Designing a minibinder against an enterococcal PTS sugar transporter subunit IIA

The target is PTS sugar transporter subunit IIA from an unclassified Enterococcus, possibly one domain of it: MFNVFKKSKTNNQNESQVIYAMISGYLKPITQVADDVFSAKMMGDGFAIEPSDNVIYAPSDGEIISIFPTKHAITLKLSNGAEILIHIGIDTVELEGEPFTILVNAGDSVSRQTPLAEVNFEQIKQAQKVTDVLFIITNSDQYLLKPNEVNTGNVELGSQVLNLARK

The starting minibinder: LDRPFEIALELAERLLNGEITPEEFMEEAVRRLGDEDPKEAFKLIDRVMALSAFYNPEDDEEVREDIEELLRFVKKRREEERERNR

This is the structural model for those sequences.
């Protein structure tokens, strides 16, 4: 957007946004994921959930931007401008979409009640791949995470995980 | 020379140069790599796609820098592997 008065049209209703667990399971910081690029936060800060259920929901209010052709990842833009990658499993791009049923389309508005994908996690396990569901903020340097790292432990779908405040 | 990795790098460079969109990047990667087991190539493609999903080459300098940093990291790790196998 080209605008010589960048602050004149600012809407501050999106300054802070609660992030909810996308699926029931075991919550852990992104640094504990068994992949060196994700765990080094090269894709951004975030968290992972080791899933105990089969349906992934949107983590907060936003818009679906893209669905990867191999269906293992979805991107969405939150109402506060955070750019989110939901990545299902590790190295699951190699499964060419078989475990994944996508329930949304690009352009859809979503909320924490919106199912995004139904996943056959048993098929991922049988392929000897990690099932972690990753939440990654690809523009995380523009945001403050509260807490800085998520608390580890069991969570239920829709539990509050962190607050994301625009810097 | 690792052909699948060279394909992944070529596509990433075209993306950075604005020659293809992020959607075209992923479609081409899936088509050209197929069902082969190109470890680093698939990882590179997946990670570049994730960063590029929000990429606008006209005004997204930060995303460009993130992709370039990822490419440097991956190239460095491959150089270290080659030195160990020499």
């Amino acid at each position: 957007m080209f605008n010589v008065f960048k602050k004149s049209k600012t809407n501050n209703q999106n300054e802070s946004q609660v992030i909810y667990a996308m699926i029931s399971g075991y919550l852990k910081p992104i640094t504990q994921v068994a992949d060196d690029v994700f765990s080094a936060k090269m894709m951004g800060d975030g968290f992972a959930i080791e899933p105990s259920d089969n349906v992934i929901y949107a983590p907060s209010d936003g818009e679906i931007i893209s669905i990867f052709p191999t269906k293992h990842a979805i991107t969405l833009k939150l109402s506060n401008g955070a750019e989110i990658l939901i990545h299902i499993g590790i190295d699951t791009v190699e499964l060419e979409g078989e475990p994944f049923t996508i329930l949304v389309n690009a352009g859809d508005s979503v909320s924490r009640q919106t199912p995004l994908a139904e996943v056959n996690f048993e098929q991922i396990k049988q392929a000897q791949k990690v099932t972690d569901v990753l939440f990654i903020i690809t523009n995380s340097d523009q945001y403050l995470l509260k807490p800085n790292e998520v608390n580890t432990g069991n969570v239920e779908l829709g539990s509050q995980v962190l607050n994301l405040a625009r810097k | 020379l690792d052909r699948p990795f060279e394909i992944a790098l070529e596509l990433a460079e075209r993306l950075l140069n604005g020659e293809i969109t992020p959607e075209e990047f992923m479609e081409e990667a899936v088509r050209r790599l197929g069902d082969e087991d190109p470890k680093e190539a698939f990882k590179l493609i997946d990670r570049v796609m994730a960063l590029s999903a929000f990429y606008n080459p006209e005004d997204d300098e930060e995303v460009r820098e993130d992709i370039e940093e990822l490419l440097r990291f991956v190239k460095k790790r491959r150089e270290e592997e080659r030195e160990r196998n020499r």

Every structure and outcome here is a computed prediction, untested by experiment.

1. Q: Binder D46, in helix 3, hydrogen-bonds to target H72 and H87 and rests against V93. What does D46→R do? A: Computed binding goes down sharply, and no reliable pose is found. Arginine is longer and oppositely charged, so it probably cannot replace a compact carboxylate accepting hydrogen bonds from the histidines. The starting design remains the incumbent.

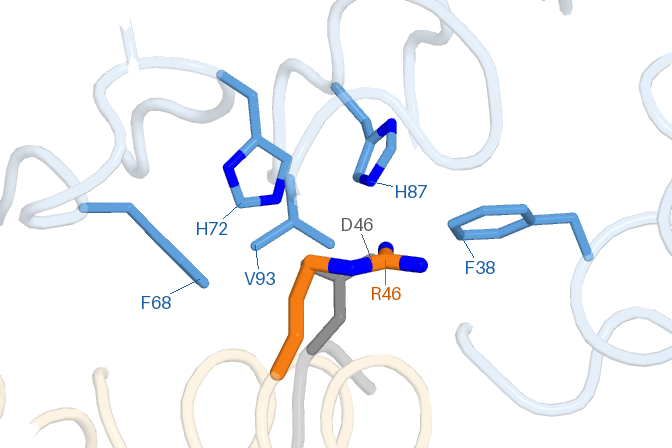
D46→R near target H72, H87 and V93, with the old side chain gray, the new one orange and target residues blue. In every panel, a dashed line is a polar contact in that particular model; the description keeps to bonds found in a majority of the models.

2. Q: Binder K43 grazes target D91, loop residue F54 lies on the target's strands at I65, T75, L76, E83 and I84, and R77 forms a salt bridge with target D36. How does K43→H/F54→R/R77→K fare? A: Computed binding is about level, so the incumbent stays. H43 hydrogen-bonds to target E94, R54 touches E83 and hydrogen-bonds to the T138 backbone, and K77 keeps the salt bridge. New polar contacts may offset the lost aromatic packing.

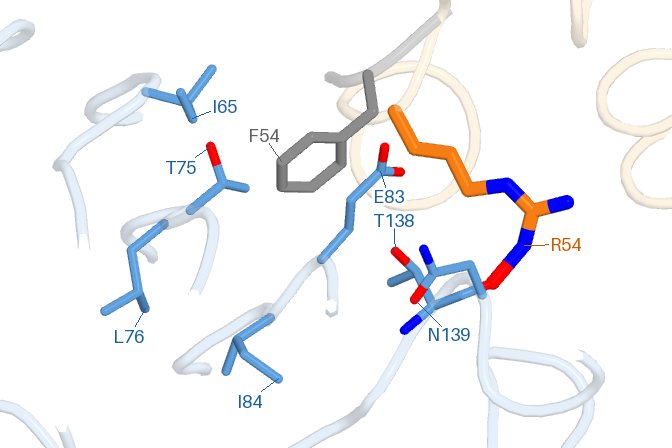
F54→R beside target I65, T75, E83 and T138.

3. Q: Binder D37 sits in a loop with no lasting target contact. Does D37→F matter? A: The calculation is essentially indifferent, and the substitution is dropped. F37 finds no partner either, and a hydrophobic ring presumably gains little without a surface to cover.

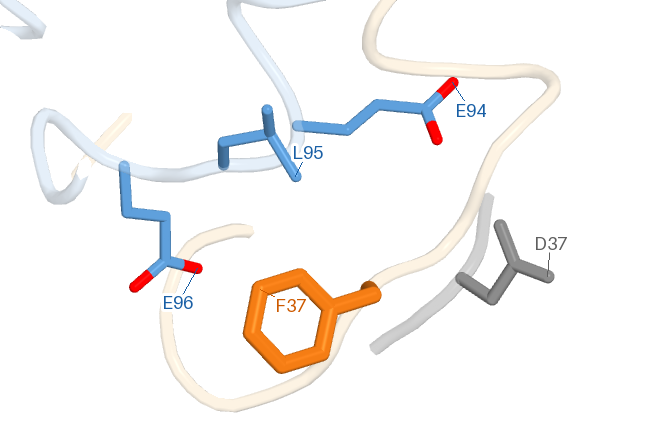
D37→F near target E94, L95 and E96, with the old binder laid onto the new pose.

4. Q: Binder D46 bonds to the target histidines, while in helix 4 D66 has no regular contact and E69 brushes target M42. What follows from D46→F/D66→V/E69→A? A: This mutant is strongly disfavored by the calculation and has no dependable pose. The substitutions cannot be separated, but given mutant 1, losing the aspartate's hydrogen bonds is the likeliest cause.

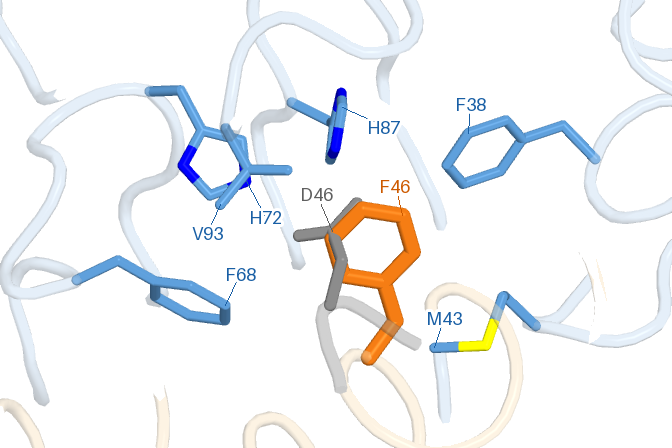
D46→F among target F68, H72, H87 and V93.

5. Q: Binder F54 covers the target's strands, and E62 in helix 4 lies near the like-charged target D141. What about F54→R/E62→Y? A: Computed binding hardly moves, and the incumbent stands. R54 again reaches target E83 and the T138 backbone, while Y62 removes the charge pairing without making a lasting contact. Position 54 seems to tolerate a polar alternative, although arginine is not tested alone.

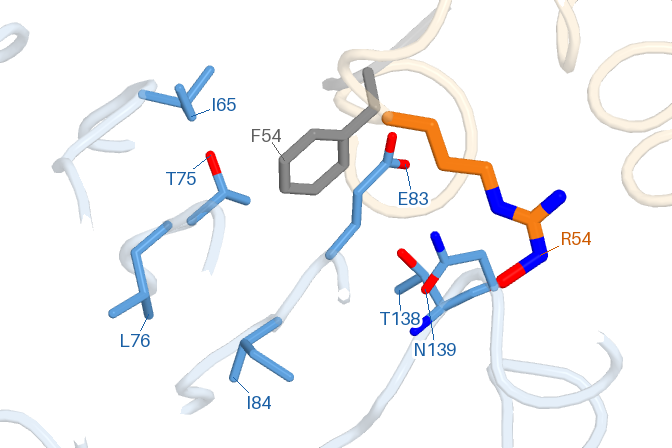
F54→R with target T75, E83, T138 and N139.

6. Q: Binder G34, in a loop, just reaches target E96. What is the effect of G34→Q? A: The calculation has no clear preference, so glycine stays. Q34 makes no consistent contact, suggesting that this position lies outside the working interface.

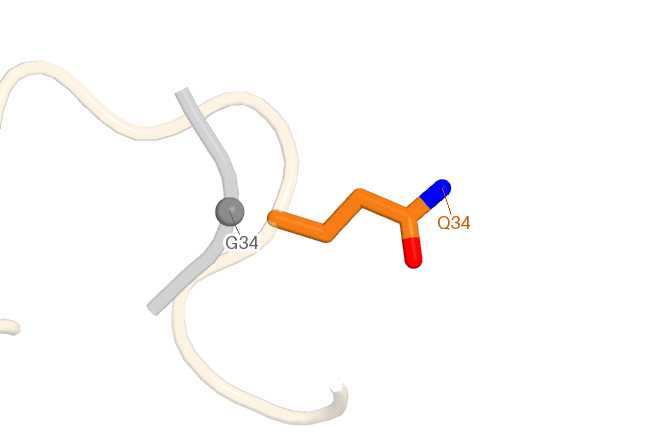
G34→Q, with no target residue close enough to be drawn.

7. Q: In binder helix 3, A50 touches target L85 and L51 touches target M43; in helix 4, F73 rests on target V37 and M42. How does A50→G/L51→N/F73→L do? A: Computed binding goes down steeply, leaving no trustworthy pose. Each substitution removes nonpolar surface, and glycine may also loosen the helix, but their separate shares are unknown.

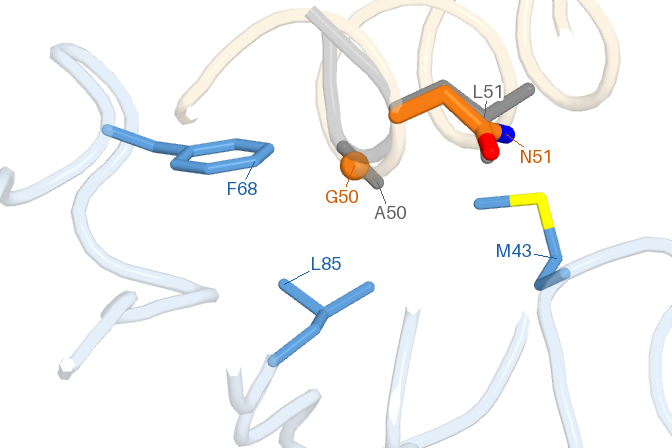
A50→G/L51→N near target M43, F68 and L85.

8. Q: Binder M49 lies against target F68, A50 against L85, and F54 against the strands around T75. What comes of M49→V/A50→E/F54→M? A: The calculation disfavors it heavily and cannot place the binder with confidence. A larger, charged side chain facing greasy L85 is a plausible cause, though the other substitutions may contribute.

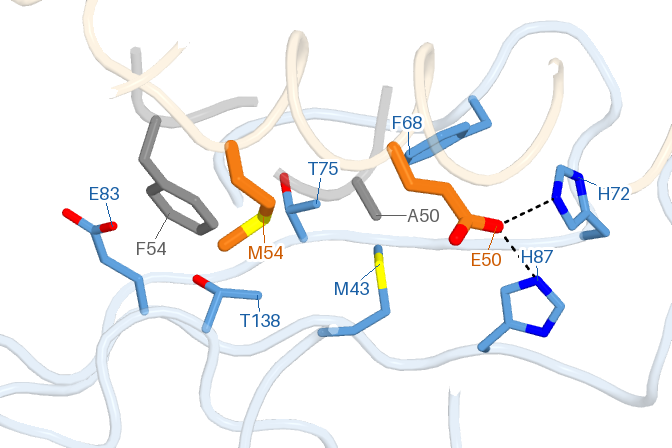
F54→M/A50→E near target F68, H72, T75 and H87.

9. Q: The binder's own D35 is a loop residue without a stable target contact. What does D35→N change? A: Computed binding stays about the same, and the mutant is set aside. N35 is equally unengaged, so the charge here appears unimportant.

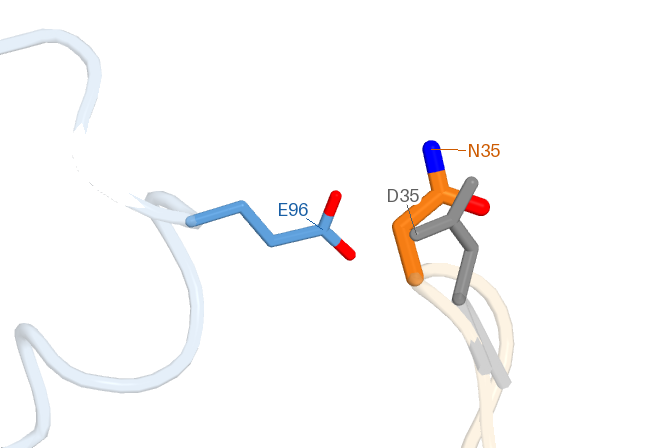
Binder D35→N near target E96.

10. Q: Binder E69, in helix 4, only skims target M42. How does the charge reversal E69→K fare? A: It is favored by the calculation and becomes the incumbent. K69 still only skims M42, while elsewhere binder E23 now meets target P69. The local contacts do not explain the gain; one possibility is that less negative charge suits a target face with several acidic residues.

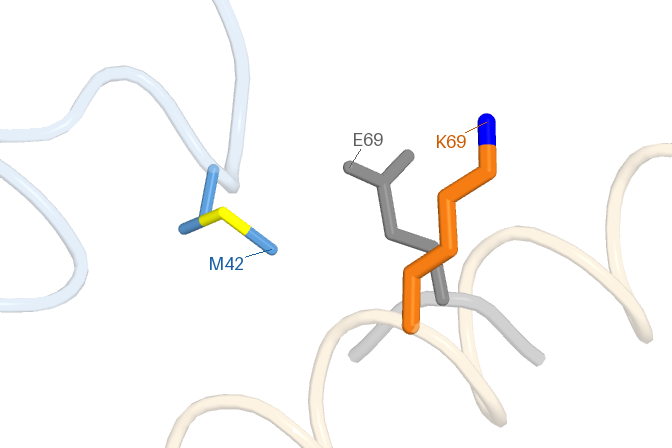
E69→K beside target M42.

11. Q: Binder A50 sets its methyl group against target L85. What happens with A50→K alone? A: Computed binding goes down by a wide margin. K50 reaches target F68 and L85 and hydrogen-bonds to H72 and H87, but binder E23 and M26 in helix 2 lose the target's P69–T70 loop. The long side chain probably shifts the binder out of its seat, a reminder that extra local contacts need not improve the whole.

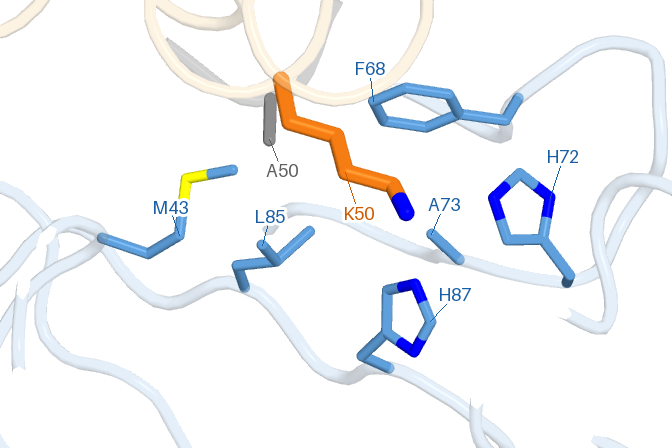
A50→K among target F68, H72, L85 and H87.

12. Q: At the same spot against target L85, what does A50→Y do? A: It is strongly disfavored by the calculation. Y50 contacts target F38, M43, F68 and L85 and hydrogen-bonds to H87, while binder K43 loses a salt bridge to target D91. Since lysine and tyrosine differ so much in chemistry, their bulk is the likely shared problem.

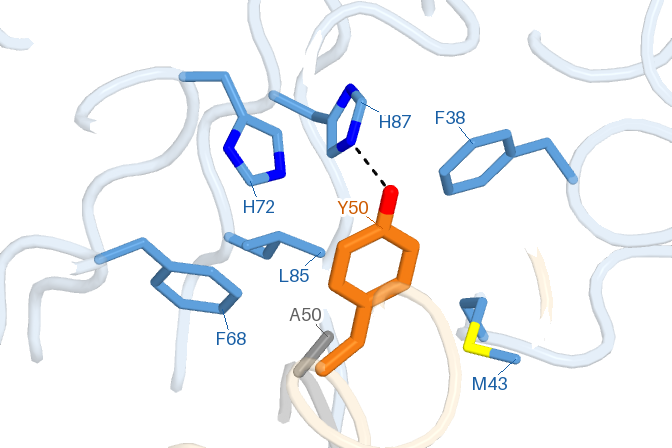
A50→Y among target F38, M43, F68, L85 and H87.

13. Q: Binder E23 touches target P69, L70 touches V37, and F73 spreads over target D36, V37, A40 and M42. What is the result of E23→L/L70→I/F73→R? A: Computed binding goes down, and mutant 10 remains the incumbent. L23 scarcely reaches P69, I70 adds target M42, and R73 retains only M42. Losing the ring's cover of this largely nonpolar patch may be responsible, though it is not isolated.

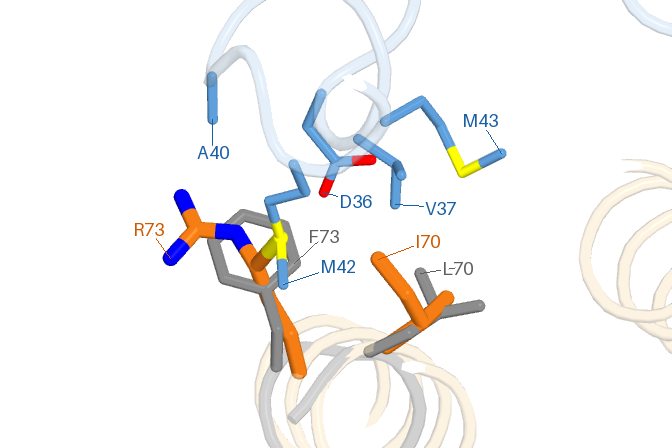
F73→R/L70→I facing target D36, V37, A40 and M42.

14. Q: In binder helix 3, F42 sits on target V93 and E94, while R47 forms a salt bridge with target D35 and leans on V37 and M43. How does F42→L/R47→Y compare? A: Computed binding goes up, and both substitutions enter the incumbent. L42 keeps the same partners. Y47 hydrogen-bonds to target D35 and lies against V37, F38 and M43. Tyrosine plausibly suits this site, offering a ring to the hydrophobic residues and a hydroxyl to the aspartate, but the credit belongs to the pair.

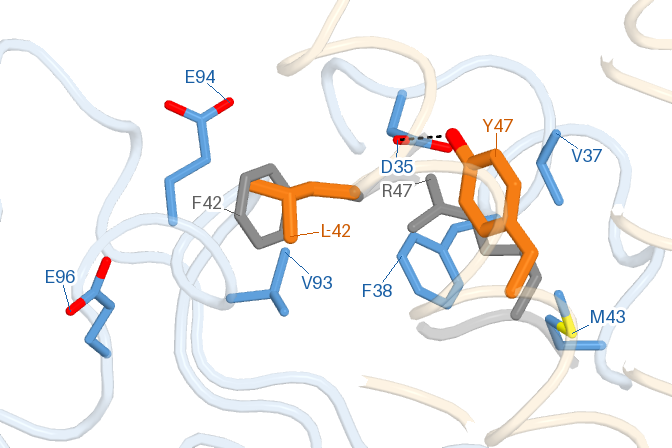
R47→Y/F42→L with target D35, V37, F38, M43, V93 and E94.

15. Q: Binder Y55, in the loop after helix 3, has no persistent target contact. What does Y55→H bring? A: The calculation rates it about even, so it is not kept. H55 hydrogen-bonds to target E83, but packing slips elsewhere, including binder M26 on target T70 and M49 on P69. These changes may cancel.

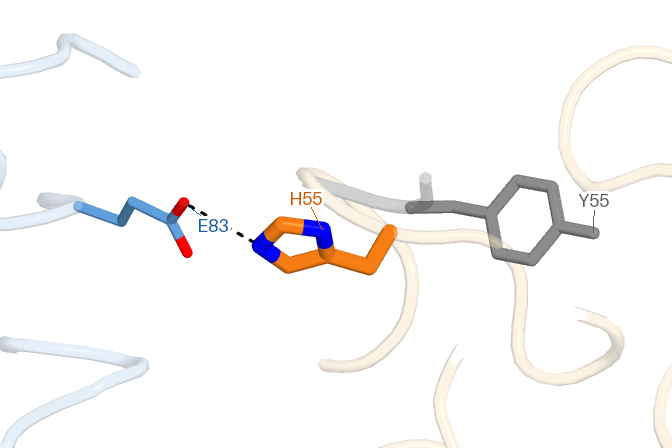
Y55→H beside target E83.

16. Q: In the incumbent, binder M49 touches target F68 and P69, A50 touches M43, and R77 makes its salt bridge with target D36. What does M49→L/A50→S/R77→K do? A: The calculation favors it, making it the new incumbent. L49 keeps F68, S50 keeps M43, and K77 touches D36 without the salt bridge, while binder F73 gains target A40. Serine is probably small enough to fit where lysine and tyrosine do not. The contacts give no clear reason for the gain, and no substitution can be singled out.

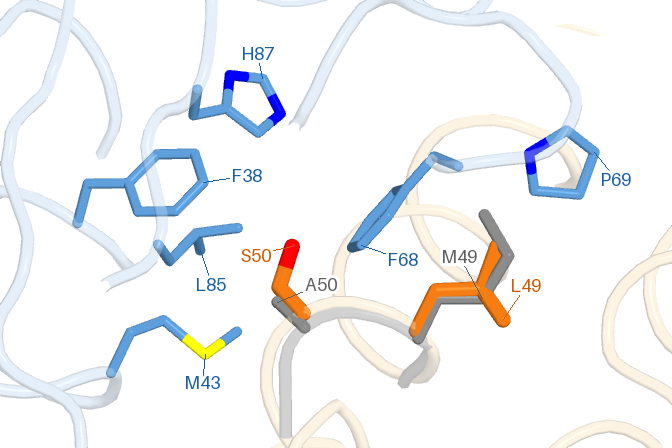
A50→S/M49→L near target M43, F68, P69 and L85.

The best design is mutant 16, carrying F42→L/R47→Y/M49→L/A50→S/E69→K/R77→K. The calculation favors it greatly over the start and models its interface confidently.

Its sequence: LDRPFEIALELAERLLNGEITPEEFMEEAVRRLGDEDPKEALKLIDYVLSLSAFYNPEDDEEVREDIEKLLRFVKKKREEERERNR

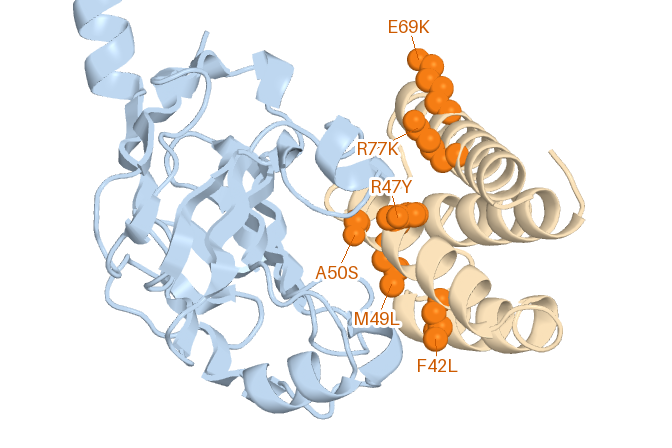
The final complex, with the target pale blue, the binder pale orange and side chains that differ from the start as orange spheres.

What does this target want? The predictions favor a binder whose helix 3 carries the center of the interface, with aspartate at 46 bonding to target H72 and H87 and a small residue, alanine or serine, at 50. Around these, the best design places tyrosine at 47 against target D35, V37 and M43, and leucines at 42, 49 and 51 against target V93, F68 and M43 respectively. Binder K43 pairs with target D35 and D91.

On the flanks, the predictions favor keeping hydrophobic L70 and F73 over target V37 and M42, with lysine rather than glutamate at binder position 69. Binder F54 covers the target's strands, though arginine appears tolerated there, and helix 2 rests on target P69 and T70. The calculation disfavors replacing binder D46, adding bulk at 50, and combinations that strip nonpolar surface from 51 or 73. The substitutions tried at binder loop positions 34, 35, 37 and 55 offer no predicted gain.